# An antibody Fv at the surface of ThiS

The binder covers a stretch of the thiamine biosynthesis protein ThiS from Flammeovirga where a short helix runs into an exposed loop, with strands on one side and another small helix on the other. All structures here are computer models, and every binding outcome is a prediction drawn from them, not a measurement.

Target sequence: MNITVNNKSVSLPSAYSIAQLLEHMNISVARGTVAVAINDEIISKDLWEKHAITENDHVTIVAPAQGG

Starting Fv: VH: QVQLVQSGAEMKKPGSSVKVSCKASGGIFENNAVDWVRQAPGQGLEWMGGIHEFLGLIKYAEKFQGRLTITADRATNTAYMELSSLRFEDTAIYYCARSENGLALGVFNQYWGQGTLVTVSS VL: DIVMTQSPLSLPVTPGEPASISCRSNQSLKYFKTNDKLNWYLQRPGQSPQVLIYFATNQYPGVPDRFSGSGSGTDFTLKISRVEAEDVGVYYCMQYLQEPHTFGPGTKVDIK

Computed backbone of the complex, before any changes:
């Protein structure tokens, strides 16, 4: 399966949920939570375990700004 | 085959700084985290900090805040750590660890460098 | 911080005998109810750590079949079905669910 994450090509071995994608990319979800959008639609954290990523999805991962 | 090669051993005096490099070759290192782990003589493994290269997020263990700087150069697949204000208790072997995120496994910290001995003595 | 403990801390073995090492965390290591973010490493004398088991139960490719991992949540076990001389070293569990990543104190396996 081929997708983009922050405009970079990523090849996944199978269909992943958002949660599985974040695990595949070694992204911590503790303090400093990221936001995820698929095809410009923000997907709430409550849905990450169930939301399937499909072929050619455009995934955007936004890290929290450390502005203090 | 994947290799992590670290810079050579260092002899340092208290109060000085050390910079250790870790160059990766032979693999695909997209979207990787790099961890730095040290081991004092006769002691266990201690996580110092890490960098998520894709997101640019850097985390330090609280005890190293203010003394440790972690950077990475994606063009050369090289990560660096710099530890300042060295003390005798900073004598340790310093390891880098990386994941290969190519097509398959996503096994966290599956590759380790050979280690860099840093000795702090007067 | 997630605290990792191991028992025993020292494990003298006779070659050919089984060995079992326990690792415990003070909170669940399950990531979104998918995988336990726990790896097992072996550090042979004078060498860097090497991964044996990932996601608590998955044998890393090329690791001998005598090594197996079990457990979930907070309680994990590494088993060596028949210890060989080359298995001497210190075994560490490590959690990477959250930062700081933390290791158990290590279990030294040695020939008695």
């Amino acid at each position: 399966m081929n997708i983009t994450v922050n405009n970079k090509s990523v090849s996944l071995p199978s269909a992943y949920s958002i949660a599985q994608l974040l695990e595949h990319m070694n992204i911590s979800v503790a303090r400093g939570t990221v936001a995820v959008a698929i095809n410009d639609e923000i997907i709430s954290k409550d849905l990450w375990e169930k939301h399937a990523i499909t072929e050619n999805d455009h995934v955007t991962i936004v890290a929290p700004a450390q502005g203090g | 085959q994947v290799q992590l090669v670290q810079s050579g051993a260092e002899m340092k005096k208290p109060g000085s700084s050390v910079k250790v490099s870790c160059k990766a070759s032979g693999g695909i290192f997209e979207n990787n985290a790099v961890d730095w782990v040290r081991q004092a003589p006769g002691q266990g493994l201690e996580w110092m900090g890490g960098i998520h290269e894709f997101l640019g997020l850097i985390k330090y263990a609280e005890k190293f805040q203010g003394r440790l700087t972690i950077t990475a150069d994606r063009a050369t697949n090289t990560a660096y750590m710099e530890l300042s204000s060295l003390r005798f208790e900073d004598t340790a072997i310093y390891y880098c660890a990386r994941s290969e995120n190519g097509l398959a496994l996503g096994v966290f910290n599956q590759y380790w460098g050979q280690g860099t001995l840093v000795t702090v003595s007067s | 911080d997630i605290v990792m403990t191991q028992s025993p801390l020292s494990l003298p073995v006779t070659p050919g005998e089984p060995a079992s090492i326990s690792c415990r965390s003070n909170q669940s290591l399950k990531y979104f109810k998918t995988n336990d973010k726990l790896n097992w490493y072996l550090q042979r004398p004078g060498q860097s750590p090497q991964v044996l088991i990932y996601f608590a139960t998955n044998q890393y490719p090329g690791v001998p079949d005598r090594f197996s991992g079990s457990g979930s949540g907070t309680d994990f076990t590494l088993k060596i079905s028949r210890v060989e001389a080359e298995d001497v070293g210190v075994y560490y569990c490590m959690q990477y669910l959250q930062e700081p990543h933390t290791f158990g104190p290590g279990t030294k396996v040695d020939i008695k």

Binder residues carry HC or LC, for heavy or light chain, and unmarked residues belong to the target. Numbering runs sequentially along each chain, with no antibody numbering scheme. Each trial is compared with the baseline, the best design so far.

## Around the helix end and neighboring strands

HC His52 hydrogen-bonds to the Met25 backbone and touches Ile27, while LC Phe55 rests against Glu23. Would HC His52 to Ile with LC Phe55 to His be a gain or a loss for binding? A predicted loss. The model finds no reliable placement for this variant. Isoleucine's side chain cannot hydrogen-bond, which may matter, but either substitution could be responsible.

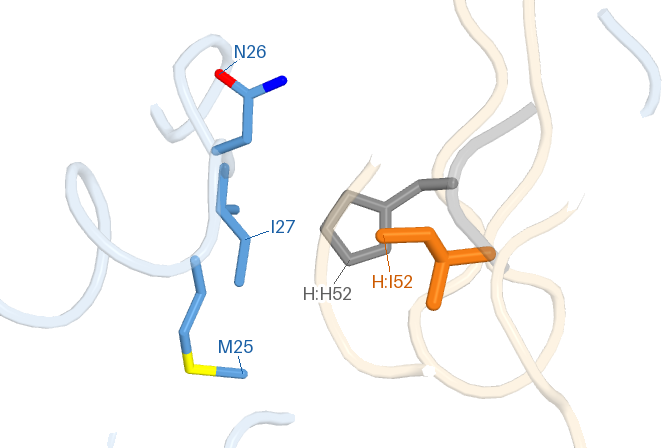
HC His52 to Ile near Met25, Asn26 and Ile27, with the old side chain gray, the new one orange and target residues blue. Only one of the repeated predictions is pictured each time, with dashes for its possible hydrogen bonds; the text goes by what most predictions agree on, which may be fewer bonds.

HC Asn31 only grazes Lys8, as HC Leu103 does Ser11 and Pro13, and LC Lys33 does Glu49. Do HC Asn31 to Phe, HC Leu103 to Pro and LC Lys33 to Thr make the binder stickier? Yes, stickier in the model, and all three enter the baseline. HC Phe31 lies against Val10, His24 and Met25, LC Thr33 hydrogen-bonds to Glu49, and HC Pro103 makes no lasting contact. Nonpolar burial and new hydrogen bonds plausibly share the credit.

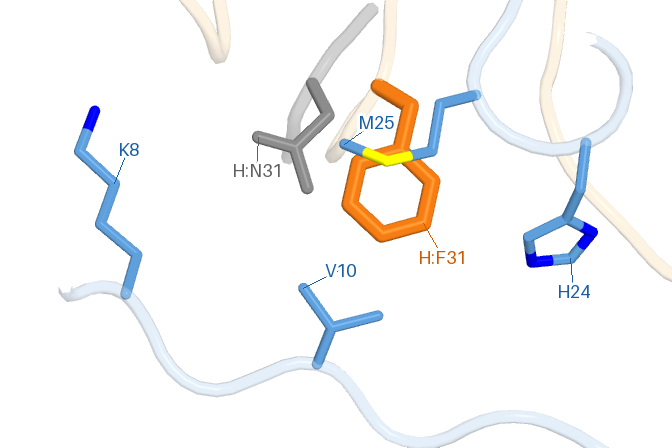
HC Asn31 to Phe beside Lys8, Val10, His24 and Met25.

HC Leu55 sits against Ile27 and Ile61, and LC Phe55 against Glu23. Should HC Leu55 to His with LC Phe55 to His be considered a gain-of-binding variant? No, it is predicted to lose binding. Its position on the target is uncertain. A polar ring may suit the two isoleucines poorly, although LC His55, shared with the first trial, is also suspect.

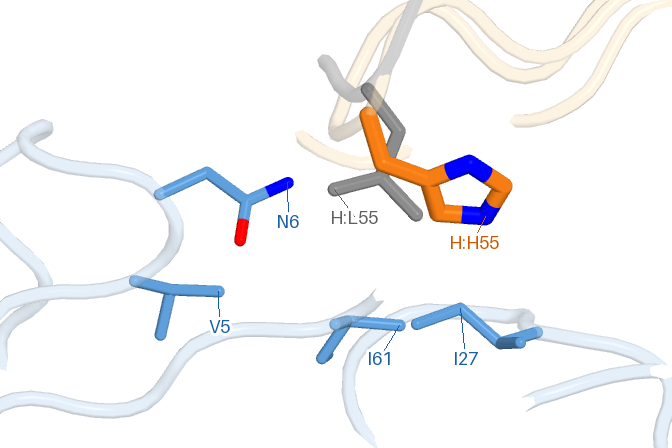
HC Leu55 to His, laid onto the earlier pose near Val5, Asn6, Ile27 and Ile61.

HC Phe54 covers Val5, Lys8, Val10 and Met25, next to HC Leu55 on its isoleucines. Would HC Phe54 to Trp with HC Leu55 to Phe be a gain or a loss? Neither, by prediction, so the baseline stands. HC Trp54 keeps the same partners, and HC Phe55 adds Val5, Asn6 and Met25. This patch seems to accommodate larger hydrophobic groups without rewarding them.

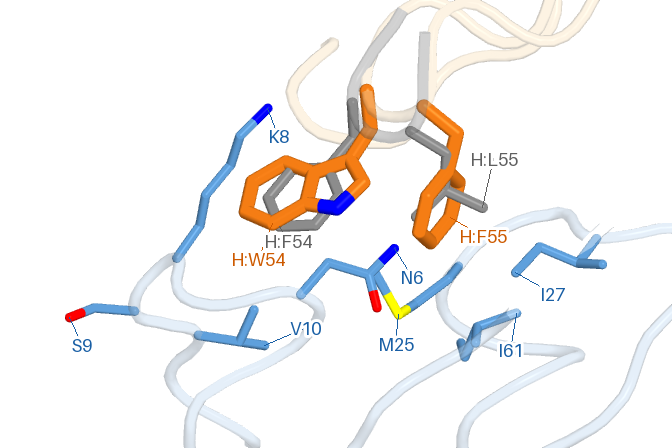
HC Phe54 to Trp and HC Leu55 to Phe among Asn6, Lys8, Val10, Met25, Ile27 and Ile61.

HC Phe31 touches Val10, His24 and Met25, and LC His101 hydrogen-bonds to Ser28. Do HC Phe31 to Asn and LC His101 to Phe make the binder stickier? No, about equally sticky in the model, and neither is kept. HC Asn31 retains only Met25, and LC Phe101 merely brushes Arg31. New contacts elsewhere, including a hydrogen bond from LC Lys37 to Ser28, may compensate.

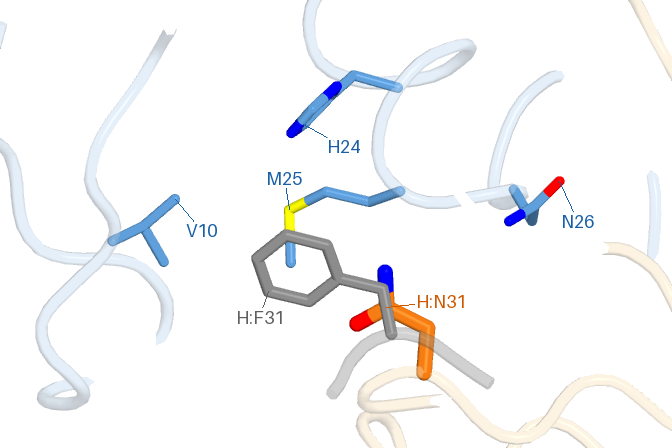
HC Phe31 to Asn beside Val10, His24, Met25 and Asn26.

HC Leu55 contacts Ile27 and Ile61, while HC Phe108 hardly reaches Asn26 and Ser28. Is HC Leu55 to Ile with HC Phe108 to Arg a gain-of-binding variant? Yes, it is predicted to gain binding and becomes the baseline. HC Ile55 keeps both partners, and HC Arg108 hydrogen-bonds to the Asn26 backbone. A long hydrogen-bond donor plausibly suits this exposed loop, though the pairing prevents separate credit.

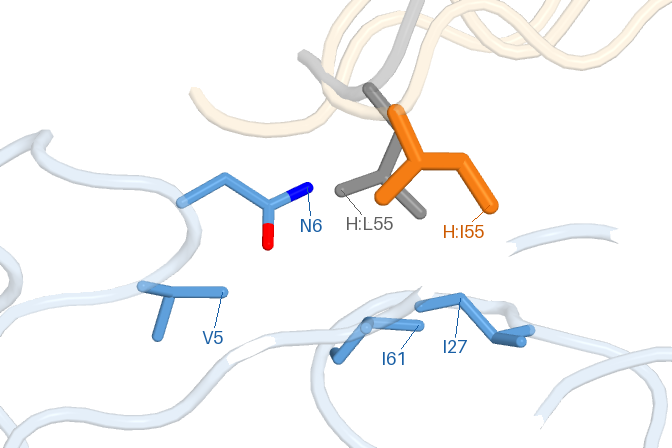
HC Leu55 to Ile near Val5, Asn6, Ile27 and Ile61.

## Across the face, from the strands to Glu49

HC Ile55 meets Ile27 and Ile61, and LC Thr33 bonds to Glu49. LC Tyr31 touches Leu22, Glu23 and Val29 and hydrogen-bonds to the Glu23 and Ile27 backbones. Would HC Ile55 to Tyr, LC Tyr31 to Lys and LC Thr33 to Glu be a gain or a loss? A large predicted loss. No dependable pose emerges, so explanations are tentative: LC Glu33 could repel Glu49, and lysine lacks the ring's broad packing surface.

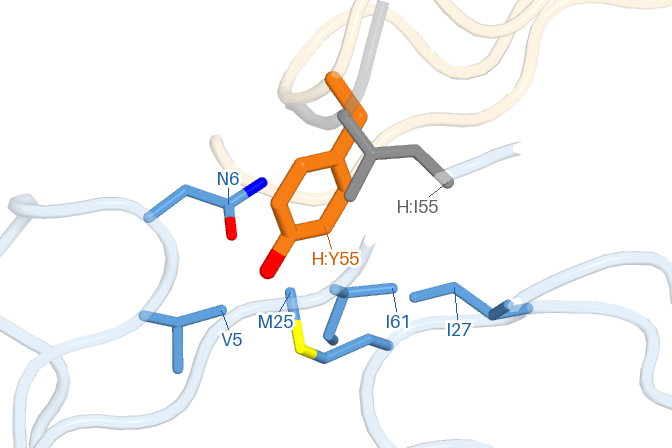
HC Ile55 to Tyr, laid onto the earlier pose near Val5, Asn6, Met25, Ile27 and Ile61.

HC Phe54 lies over Val5, Lys8 and Met25, and LC Thr33 hydrogen-bonds to Glu49. Do HC Phe54 to Tyr and LC Thr33 to Val make the binder stickier? No, much less sticky in the model. HC Tyr54 keeps its packing and bonds to the Val5 backbone, while LC Val33 scarcely meets Glu49. Valine has threonine's shape without its hydroxyl, so the lost bonding is a likely cost, though burying the tyrosine hydroxyl could also hurt.

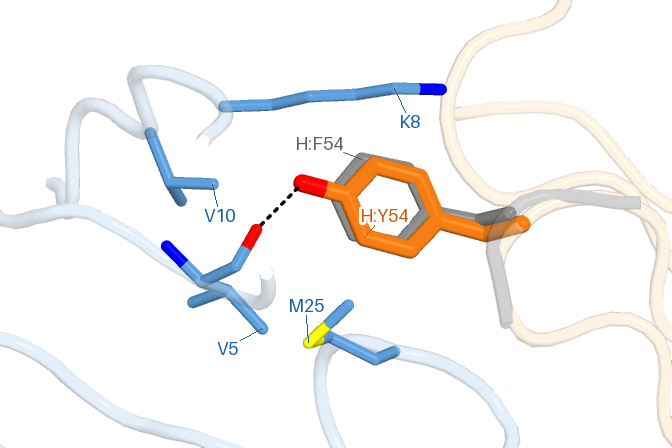
HC Phe54 to Tyr among Val5, Lys8, Val10 and Met25.

HC Phe31 covers Val10, His24 and Met25, HC Ser99 grazes Asn26, and LC Glu99 bonds to Ser28. Do HC Phe31 to Asn, HC Ser99 to Met and LC Glu99 to Asp give a gain-of-binding variant? No, predicted binding falls sharply. HC Asn31 keeps only Met25, HC Met99 presses against Asn26, the shorter LC Asp99 loses the Ser28 bond, and the binder shifts. Since HC Asn31 was tolerated earlier, the other substitutions or their combination may matter more.

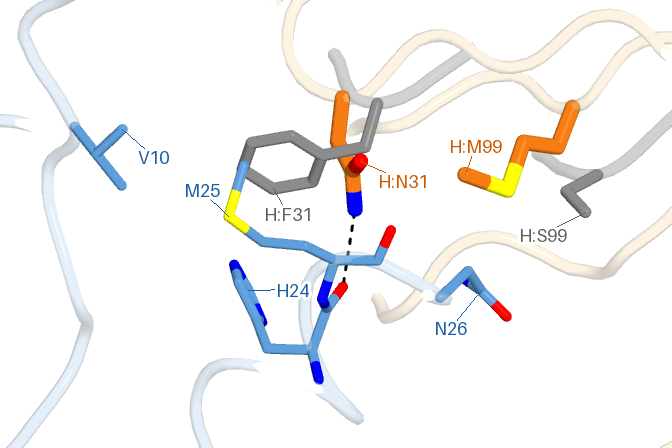
HC Phe31 to Asn and HC Ser99 to Met near Val10, His24, Met25 and Asn26.

HC Arg108 bonds to the Asn26 backbone, and LC Phe32 nestles against Ala19, Val29, Trp48 and Glu49. Would HC Arg108 to Asp with LC Phe32 to Tyr be a gain or a loss? A large loss, as computed. HC Asp108 has no stable contact, and LC Tyr32 gives up Val29 while bonding to the Lys45 backbone. Aspartate is short and cannot donate to a backbone carbonyl, which may explain part of the drop.

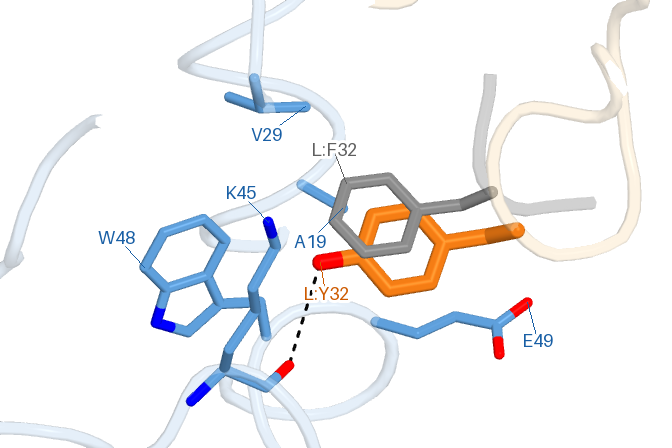
LC Phe32 to Tyr beside Ala19, Val29, Lys45, Trp48 and Glu49.

HC Phe29 has no consistent partner, HC Phe31 covers Val10, His24 and Met25, and LC Tyr31 bonds to the Glu23 and Ile27 backbones. Do HC Phe29 to Tyr, HC Phe31 to Tyr and LC Tyr31 to Phe make the binder stickier? No, less sticky by prediction. HC Tyr29 bonds to the His24 backbone and HC Tyr31 keeps its neighbors, but LC Phe31 loses the backbone bonds. The added hydroxyls perhaps fail to repay the one removed.

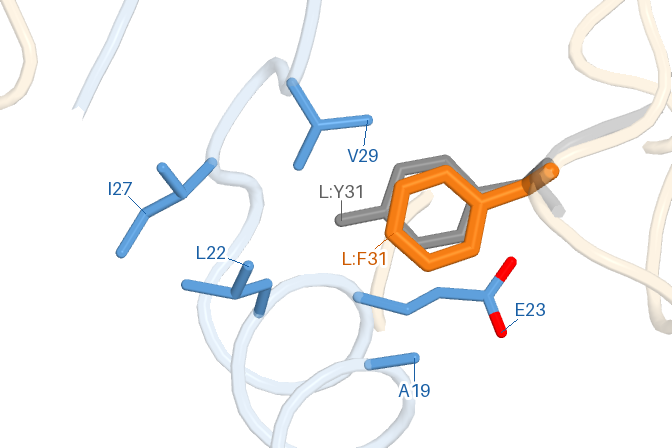
LC Tyr31 to Phe near Ala19, Leu22, Glu23, Ile27 and Val29.

HC Phe54 rests on Val5, Lys8 and Met25, and LC Tyr31 on Leu22, Glu23 and Val29. Should HC Phe54 to Val with LC Tyr31 to Arg count as a gain-of-binding variant? No, it loses binding in the model. The binder moves, and the new residues hold only through their own backbones, HC Val54 to Asn6 and LC Arg31 to Glu23. Losing aromatic packing on both sides is the probable cost.

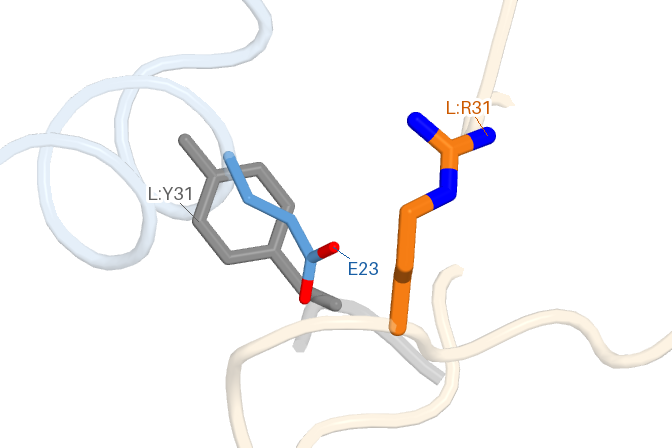
LC Tyr31 to Arg near Glu23, with the old binder laid onto the new pose.

## Along the loop from Asn26 to Thr33

HC His52 bonds to the Met25 backbone and touches Ile27, while LC Glu99 bonds to Ser28. Would HC His52 to Asn with LC Glu99 to Tyr be a gain or a loss? A predicted gain, and both join the baseline. HC Asn52 preserves the Met25 bond, and LC Tyr99 lies along Ser28 and Thr33, its backbone bonding to Arg31. HC Ala33, HC Ser99 and HC Arg108 now press against Asn26. A closer fit to the loop may outweigh the backbone bonds that LC Tyr31 gives up.

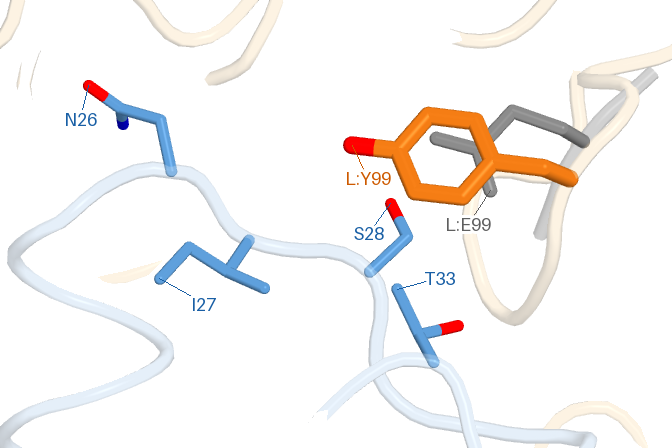
LC Glu99 to Tyr beside Asn26, Ile27, Ser28 and Thr33.

LC Leu97 pairs its backbone with those of Val29 and Ala30, and LC Tyr99 contacts Ser28, Arg31 and Thr33. Do LC Leu97 to Val and LC Tyr99 to Asn make the binder stickier? No, far less sticky in the prediction. Both new residues only skim the loop. Side chains can influence backbone bonding, and these smaller ones may no longer hold the two loops together.

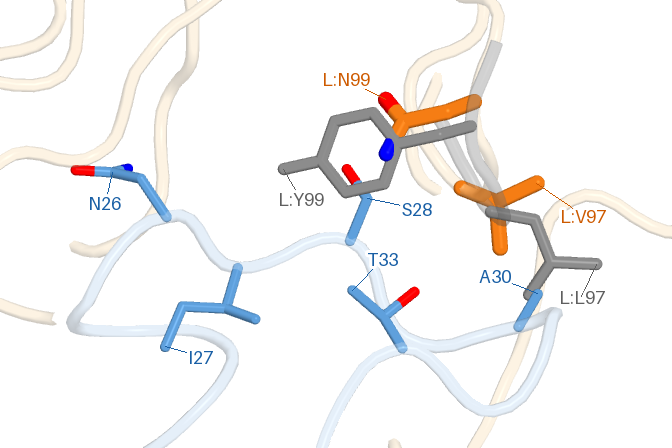
LC Tyr99 to Asn and LC Leu97 to Val near Asn26, Ile27, Ser28, Ala30 and Thr33.

HC Ala33 touches Asn26, while LC Tyr31 rests on Val29 and Ala30, the residues to which LC Leu97 bonds. Do HC Ala33 to Asp, LC Tyr31 to Phe and LC Leu97 to Lys give a gain-of-binding variant? No, a large loss is predicted. The binder shifts: HC Asp33 leaves Asn26, LC Phe31 moves toward Ala19, Leu22 and Glu23, and LC Lys97 loses the Ala30 bond. The new charges may disturb a close-fitting region.

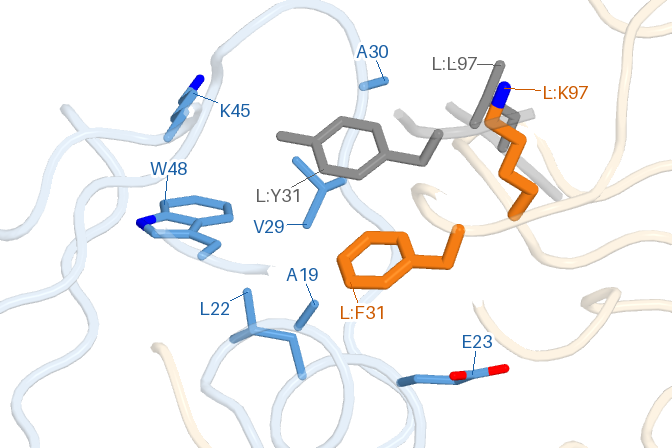
LC Tyr31 to Phe and LC Leu97 to Lys near Ala19, Leu22, Glu23, Val29, Ala30 and Trp48.

The LC Tyr96 backbone and LC His101 both hydrogen-bond to Ser28. Would LC Tyr96 to Phe with LC His101 to Val be a gain or a loss? A predicted loss. LC Phe96 keeps its bond, but LC Val101 hardly reaches Ser28, and packing around Asn26 loosens. An earlier variant tolerated LC Phe101, so lost bulk or the wider loosening may matter more than the histidine's bond.

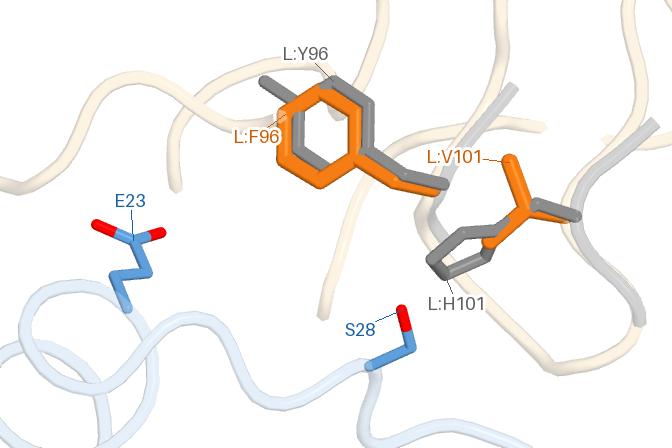
LC Tyr96 to Phe and LC His101 to Val near Glu23 and Ser28.

## The interface as a whole

The best design carries HC Phe31, HC Asn52, HC Ile55, HC Pro103, HC Arg108, LC Thr33 and LC Tyr99. Its modeled interface is confident, and its predicted binding is far better than the starting design's.

Best design: VH: QVQLVQSGAEMKKPGSSVKVSCKASGGIFEFNAVDWVRQAPGQGLEWMGGINEFIGLIKYAEKFQGRLTITADRATNTAYMELSSLRFEDTAIYYCARSENGPALGVRNQYWGQGTLVTVSS VL: DIVMTQSPLSLPVTPGEPASISCRSNQSLKYFTTNDKLNWYLQRPGQSPQVLIYFATNQYPGVPDRFSGSGSGTDFTLKISRVEAEDVGVYYCMQYLQYPHTFGPGTKVDIK

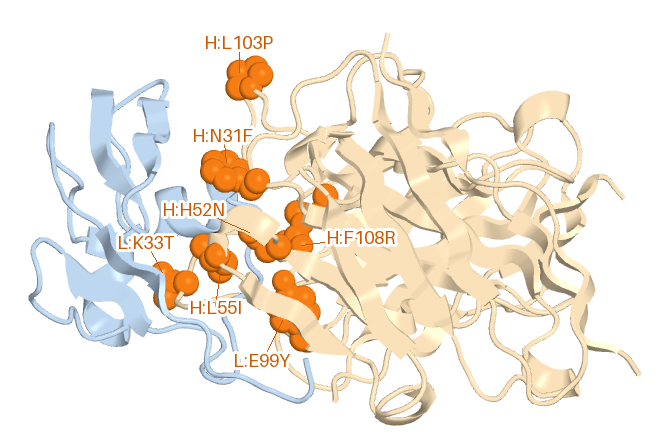
The final complex, with the target pale blue, the binder pale orange and side chains that differ from the start as orange spheres.

What does this target want? The predictions favor hydrophobic cover over Val5, Val10, Met25, Ile27 and Ile61, supplied by rings at HC 31 and HC 54 and a nonpolar side chain at HC 55. Extra bulk at the latter two brings no predicted benefit. Along the helix end and loop, they favor hydrogen-bond donors at HC 52 and HC 108, a small residue at HC 33, and LC Leu97 and LC Tyr99 holding Ser28 through Thr33. Farther across, they favor LC Tyr31 against Val29 and LC Phe32 against Trp48, with LC Lys37 forming a salt bridge to Glu23. LC Thr33 is worth keeping, though its Glu49 bonds are not evident in the final model.

The predictions argue against acidic residues facing Asn26 or Glu49, replacing LC Tyr31, shrinking the side chains along the loop, and adding a hydroxyl merely to gain a hydrogen bond. Because every trial combines substitutions, each of these preferences remains an inference.